# Antibody Fv replacements against a Mucorales thioredoxin-like protein

Target, a thioredoxin-like protein from Mucorales: MSHPLIVFSKTYCPYSKKAKAILDSFDYSSPYHIVEVDLRDDGDKVKQALGEISGRYTFPNVFVQGTSIGGASEIESMHQQDQLTALLRSEGIIT

Starting Fv: VH: QVQLQQPGAELVKPGASVKLSCKASGYTFLMFPIHWVKQRPGHGLEWIGEILPILDETNYNEKIQKKATLTADKSSSTAFMQLSSLTSEDSAVYYCARNLSLAGLGVWGAGTTVTVSS VL: DILLTQSPAILSVSPGERVSFSCRASQSVSKYLHWYQQRTNGSPRLLIKYISESVSGIPSRFSGSGSGTDFTLSINSVESEDIANYYCQQDRVYPSTFGSGTKLEIK

Predicted complex (target, then binder):
Amino acid sequence: MSHPLIVFSKTYCPYSKKAKAILDSFDYSSPYHIVEVDLRDDGDKVKQALGEISGRYTFPNVFVQGTSIGGASEIESMHQQDQLTALLRSEGIIT
Amino acid sequence: QVQLQQPGAELVKPGASVKLSCKASGYTFLMFPIHWVKQRPGHGLEWIGEILPILDETNYNEKIQKKATLTADKSSSTAFMQLSSLTSEDSAVYYCARNLSLAGLGVWGAGTTVTVSS
Amino acid sequence: DILLTQSPAILSVSPGERVSFSCRASQSVSKYLHWYQQRTNGSPRLLIKYISESVSGIPSRFSGSGSGTDFTLSINSVESEDIANYYCQQDRVYPSTFGSGTKLEIK
Repeated sequence: MSHPLIVFSKTYCPYSKKAKAILDSFDYSSPYHIVEVDLRDDGDKVKQALGEISGRYTFPNVFVQGTSIGGASEIESMHQQDQLTALLRSEGIIT
Repeated sequence: QVQLQQPGAELVKPGASVKLSCKASGYTFLMFPIHWVKQRPGHGLEWIGEILPILDETNYNEKIQKKATLTADKSSSTAFMQLSSLTSEDSAVYYCARNLSLAGLGVWGAGTTVTVSS
Repeated sequence: DILLTQSPAILSVSPGERVSFSCRASQSVSKYLHWYQQRTNGSPRLLIKYISESVSGIPSRFSGSGSGTDFTLSINSVESEDIANYYCQQDRVYPSTFGSGTKLEIK
């Protein structure tokens, strides 16, 4: 129903794949939402909207509770410092 | 500060269509689904469907899908529900609502009362 | 569709009494069961999420319990402002469904 964790991604992008691999390592209460922007007819409009909301026009772009927490570099850094686990748990996304 | 604003009433004739609005403020409109709920006088609540505005992704209650069409205008942060081929059975209050993070419908509009009169 | 059966249709109690509202699902809804209050001429208001989790701004006299298919909303000491209809909702599967409601009356 709701999408507290949503990943905007491109299927062929190595950085998008890396971010998803990190996120797939967690045990979710409900599966997180993945949007493959390259598979959408309106992909350019989605990219523009994401840039206006978050200031990021690149992929991946990871949103928690409607706020961008960054792309692959930011996700990897947060994960290595245990900050990603803490964030996802505090938002009730993982147990 | 999360708010959903709905007009109070719509009077329509049988067979016509009406487009109900739900203007969102205080949050990132594009990133959260807007739900629509019907309540006939003296009756309970009926879930109509939802739309995720960033994707125009909809899910409908199949019993209502032929009646309702959900859309969103990203530039105005407004969700819409169009009801077609109106009959007296469509006279009801129609609410829009938003989920809290992972749970339930935590924010509700005040509802629009649709009256279908011959 | 998952049918939510609420019983009884009407509860009539005195101020200060404990009251319990019943909601039974036709199949398991896991933890995806929520409770709403709707006062006359008002919008629904979320009281309890995920069976038993508190919601900010809701008085502590409201609590929820249950599992799987049988759920209970309780008010431990009813106040006059609690006169309303109460609904359960499941959002585990599409379509989301609401119970038929229980009206609380104060004697």

The site spanned the target's N-terminus (M1 to P4), a hydrophobic surface formed by strand residues (I6, F8, V35, F63) and helix residues (V46, A49, L50, I53), and further positions including S29, S30, H33, R40, Q65, G66 and E91 to I93.

Binder residues carry H: or L: for the heavy or light chain, each numbered sequentially; target residues have no prefix. All structures and outcomes here were predicted, with nothing measured. Each step was made on, and compared with, the working design, meaning the best so far.

## 1. H:F32Y + H:I54V

H:F32 lay against Q65 and G66, and H:I54 against F8. The predicted effect of the pair on binding was a large reduction, and the starting design was retained. The variant could not be placed reliably on the target, so no contacts explained the loss, and neither replacement could be blamed alone.

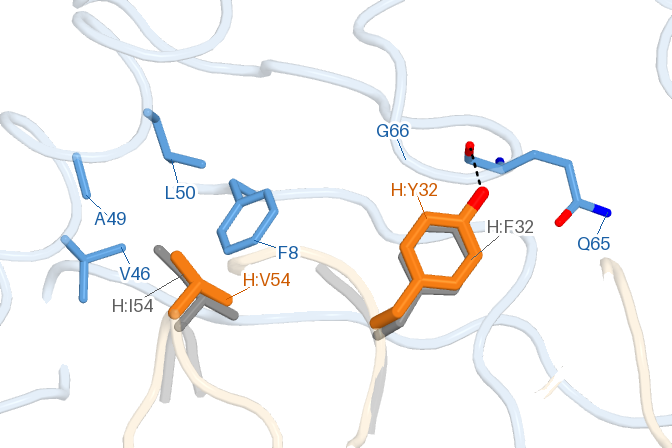
H:F32Y + H:I54V near F8, L50, Q65 and G66, with old side chains gray, new ones orange and target residues blue. The close-ups each come from a single predicted structure, whose polar contacts are dashed; the text follows the consensus of the predictions, so the two can differ.

## 2. H:H35I + H:L102I

H:H35 had no consistent target contact, while H:L102 in CDR-H3 touched P4 and G92. This variant was predicted to bind more tightly and became the working design. H:I35 also stayed off the target. H:I102 met P4 and E91 and made a backbone hydrogen bond to S2, and H:E50 gained a bond to the M1 backbone. A better fit around the N-terminus seemed likely, though neither replacement was isolated.

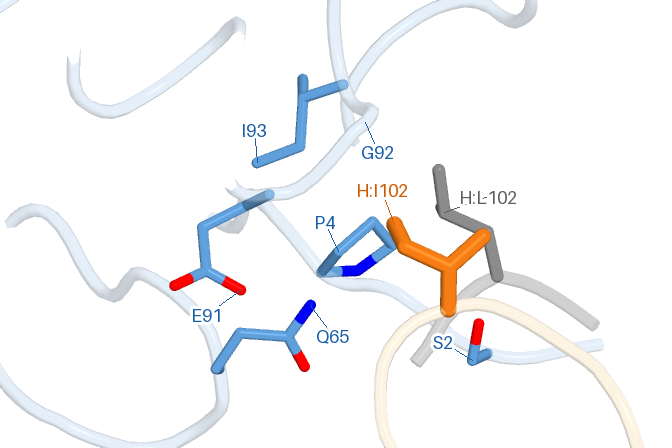
H:L102I with S2, P4, E91 and G92.

## 3. H:L55V

H:L55 in CDR-H2 contacted V35, R40 and V46, with a backbone hydrogen bond to R40. Under H:L55V, computed affinity moved upward, and the replacement was kept. Valine preserved all those contacts. Its shorter, less flexible side chain may have filled the space more economically, but the contacts themselves showed no cause.

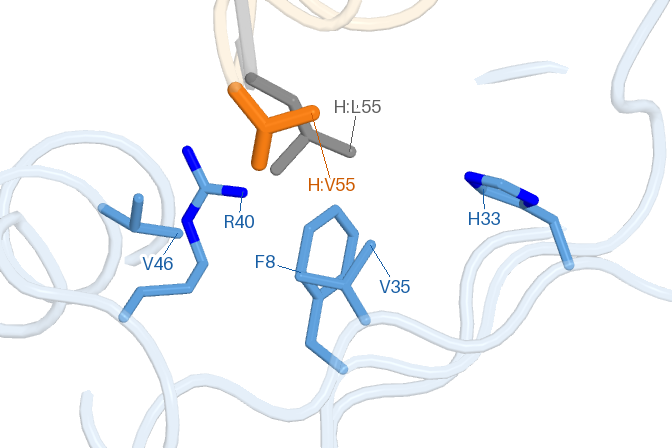
H:L55V beside V35, R40 and V46.

## 4. L:D91E

L:D91 in CDR-L3 only grazed M1. With L:D91E in place, modelled binding was about the same, so aspartate stayed. Glutamate likewise just reached M1, and added contacts from H:N99 to S2 and from L:Y32 to S29 and S30 brought no evident benefit. Either acid appeared acceptable here.

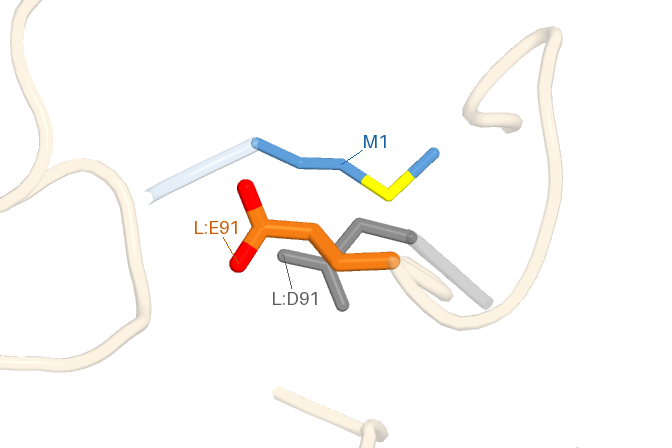
L:D91E next to M1.

## 5. L:Y50I

L:Y50 in CDR-L2 made no lasting contact with the target. Binding-wise, the variant was predicted to be improved, and it was carried forward. Isoleucine made no lasting contact either, but L:Y32 gained a hydrogen bond to S29. The benefit was probably indirect, perhaps through the positioning of CDR-L1.

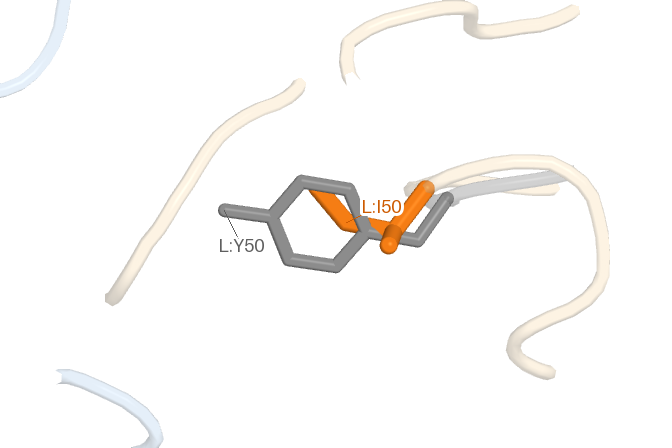
L:Y50I, with no target residue close enough to draw.

## 6. H:L52D

H:L52 in CDR-H2 brushed the target histidines H3 and H33. The computed effect on binding was a large reduction, and leucine was retained. Aspartate contacted H3 and hydrogen-bonded to it, but the Fv sat differently on the target. A charge beside this largely hydrophobic surface may have disfavored the earlier arrangement.

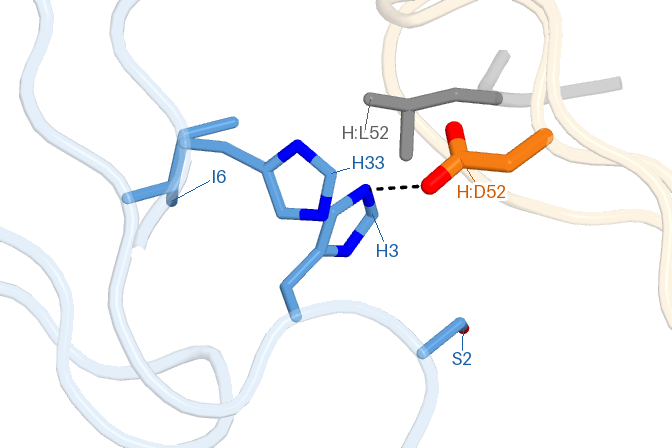
H:L52D near target H3 and H33.

## 7. L:D91L

L:D91 still lay at the fringe of M1. The leucine variant was predicted to bind far more loosely and was dropped. L:L91, H:W47 and L:Y94 gained interactions with M1, and H:S101 with S2, but the H:E50–M1 and H:I102–S2 hydrogen bonds disappeared. Since glutamate had been tolerated, an acid here may have helped seat the target's positively charged amino terminus.

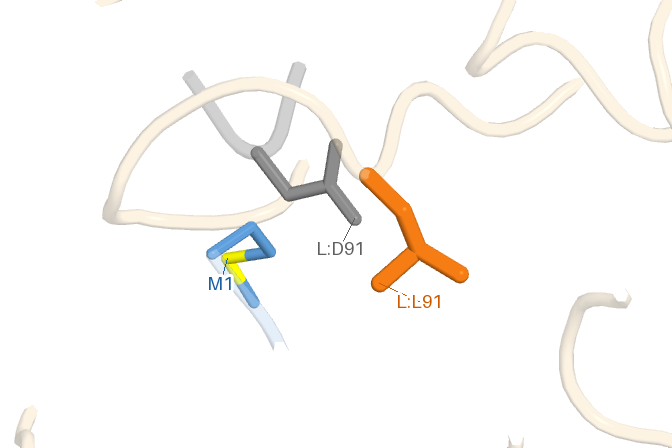
L:D91L next to M1.

## 8. H:A103G

H:A103 in CDR-H3 made only glancing contact with S2. Under H:A103G, predicted affinity rose, and glycine joined the working design. The contacts did not change and so offered no explanation. Removing the methyl group may have relieved crowding or allowed a backbone shape that favors glycine.

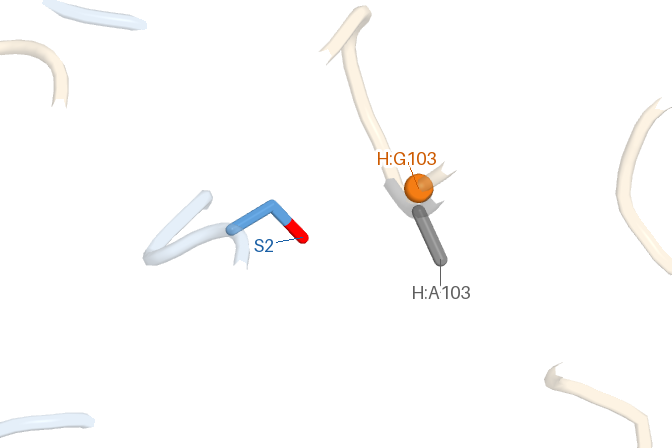
H:A103G beside S2.

## 9. H:E57D

H:E57 in CDR-H2 hydrogen-bonded to target H33. With H:E57D in place, modelled binding was weaker, and glutamate stayed. Aspartate formed a salt bridge with R40 instead, and the backbone bond to S2 shifted from H:I102 to H:G103. The shorter acid probably could not reach H33, and the salt bridge apparently did not compensate.

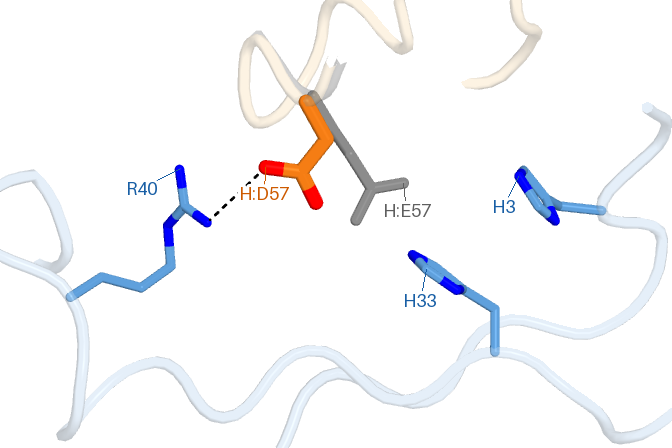
H:E57D with target H3, H33 and R40.

## 10. H:I54H

H:I54 rested against F8 and L50. In predicted binding, the variant was severely impaired, and it was discarded. No dependable bound arrangement emerged, leaving no contacts to inspect. A polar, flat imidazole was plausibly a poor match for a hydrophobic patch that accommodated isoleucine.

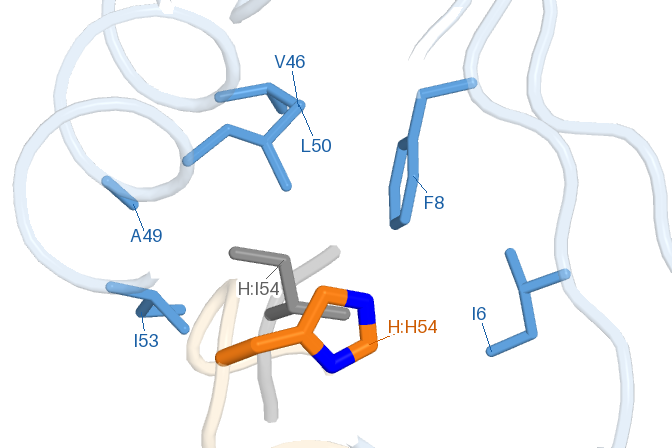
H:I54H among F8, V46, L50 and I53.

## 11. H:N99H

H:N99 in CDR-H3 contacted M1 and S2 and hydrogen-bonded to the M1 backbone. The predicted effect on binding was neutral, and asparagine remained. Histidine still touched both residues but lacked the hydrogen bond, and the H:S101–Q65 and H:I102–S2 backbone bonds also went. Those bonds seemed dispensable while the packing held.

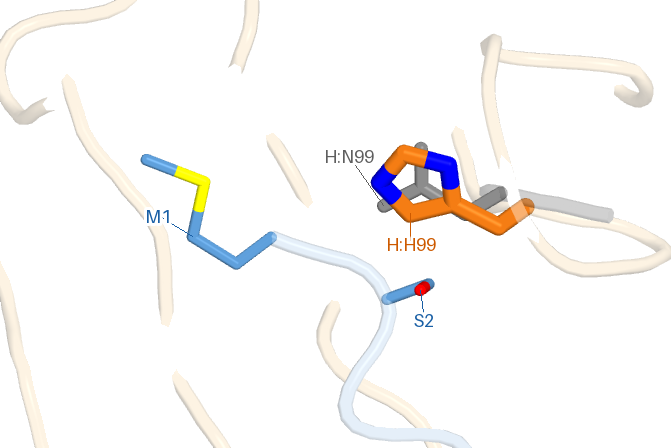
H:N99H against M1 and S2.

## 12. H:G103D

H:G103 just reached S2. The aspartate variant was computed to bind much more loosely and was set aside. Contact with S2 stayed marginal. L:Y32 traded its packing against S30 for hydrogen bonds to S29 and S30, while the H:N99–M1 and H:S101–Q65 bonds were lost. Added bulk may have strained the loop.

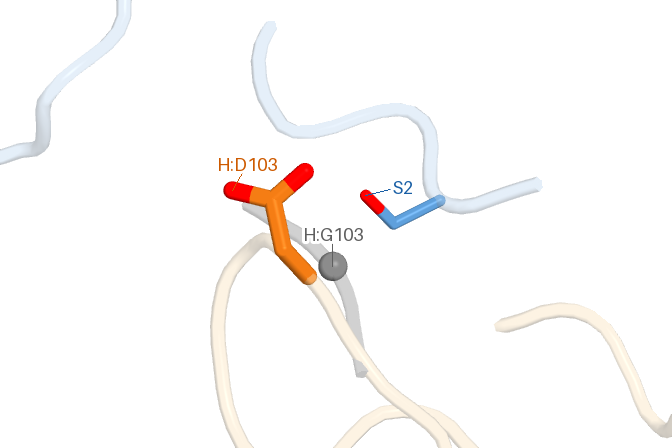
H:G103D beside S2.

## 13. H:F32Y + H:I102R

H:F32 covered Q65 and G66; H:I102 nestled among P4, E91, G92 and I93, its backbone bonded to S2. Under the pair, predicted affinity fell sharply, and neither was kept. Tyrosine touched G66 and hydrogen-bonded to the Q65 backbone. Arginine retained only E91 and G92, and H:I54 lost L50. Reduced hydrophobic packing was a plausible cause, though each replacement's share remained unknown.

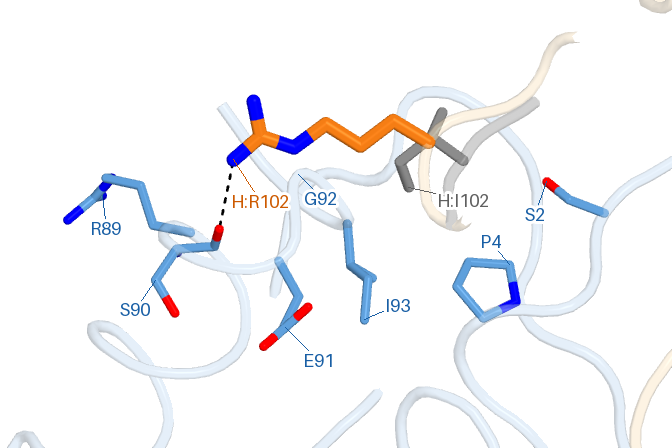
H:I102R with S2, P4, E91, G92 and I93.

## 14. H:E50Q

H:E50 in CDR-H2 hydrogen-bonded to the M1 backbone. With H:E50Q in place, computed binding was about level with the working design, which stayed as it was. Glutamine kept the bond and added packing against M1, although the H:N99–M1 and H:S101–Q65 bonds dropped out. Hydrogen bonding appeared to matter more than charge at this position.

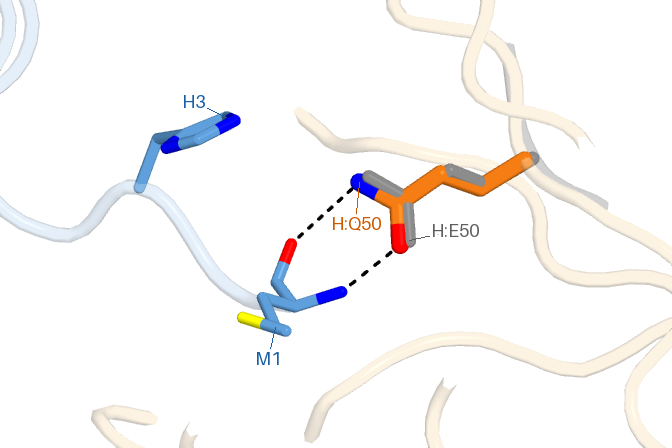
H:E50Q near target M1 and H3.

## 15. H:G103T

H:G103 had only its light contact with S2. Binding-wise, the threonine variant was predicted to be greatly impaired, and glycine stayed. Threonine gained nothing at S2, while H:V55 lost V46, H:I102 lost G92 and the H:N99–M1 bond broke. The branched side chain may have distorted CDR-H3, with effects reaching CDR-H2.

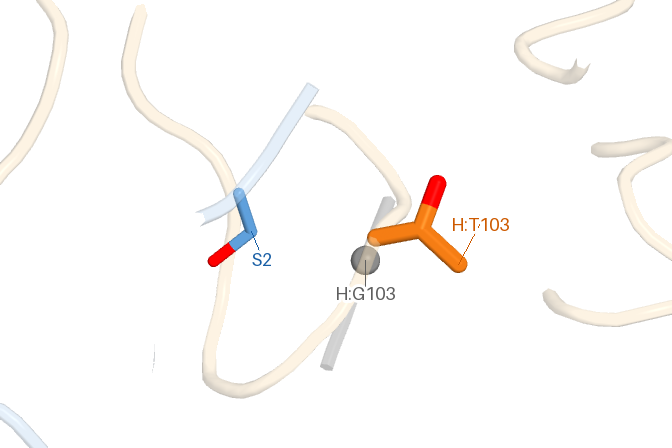
H:G103T beside S2.

## 16. H:G103H

H:G103, skimming S2, was replaced with histidine. This variant was predicted to bind far more loosely and was not adopted. Histidine also only skimmed S2, and the H:N99–M1 bond and the packing of L:Y32 against S30 were lost. That bond had also vanished in neutral steps, so limited room or a backbone preference for glycine better fitted the whole series.

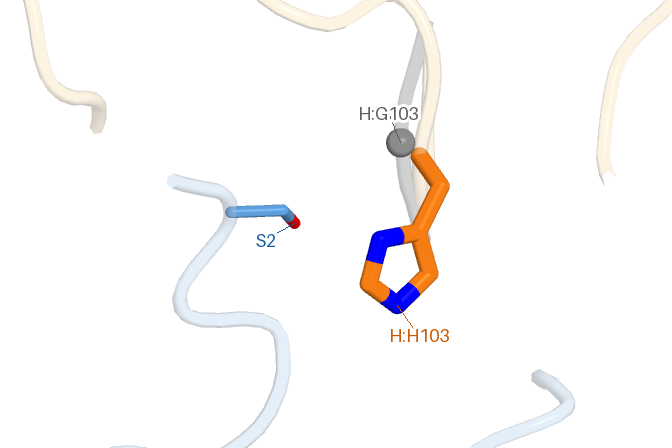
H:G103H beside S2.

## The final design

The best design carried H:H35I + H:L55V + H:L102I + H:A103G + L:Y50I. It was predicted to bind far better than the starting Fv, and its interface was modelled with confidence.

Final Fv: VH: QVQLQQPGAELVKPGASVKLSCKASGYTFLMFPIIWVKQRPGHGLEWIGEILPIVDETNYNEKIQKKATLTADKSSSTAFMQLSSLTSEDSAVYYCARNLSIGGLGVWGAGTTVTVSS VL: DILLTQSPAILSVSPGERVSFSCRASQSVSKYLHWYQQRTNGSPRLLIKIISESVSGIPSRFSGSGSGTDFTLSINSVESEDIANYYCQQDRVYPSTFGSGTKLEIK

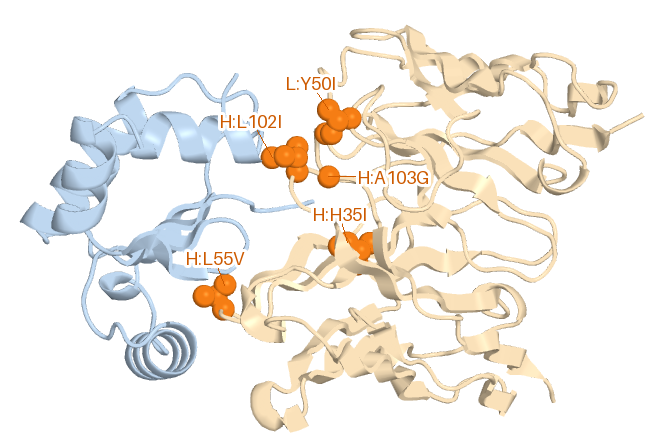
The final complex, with the target pale blue, the binder pale orange and side chains that differ from the start as orange spheres.

## What the predictions favored

On the hydrophobic surface, the predictions favored nonpolar side chains: H:I54 against F8 and L50, and compact H:V55 against V35, R40 and V46. H:T28, H:L30 and H:M31, never varied, covered I53, with H:M31 also reaching F8 and F63. H:F32 lay over Q65 and G66.

At the target's N-terminus, they favored hydrogen-bonding residues at H:50 (glutamate or glutamine), asparagine or histidine at H:99, and an acid at L:91. CDR-H3 did best with aliphatic H:I102 spanning P4 and E91 to I93, followed by glycine. Elsewhere, H:E57 reached target H33, L:Y32 engaged S29 and S30, and L:I50 seemed to help indirectly.

The predictions disfavored every side chain tried at H:103, aspartate at H:52 or H:57, histidine at H:54 and leucine at L:91. H:F32Y fared badly with both H:I54V and H:I102R, but none of the three was tested alone. New hydrogen bonds or salt bridges did not reliably raise predicted affinity, whereas every isolated gain came from a smaller residue that left the existing contacts intact.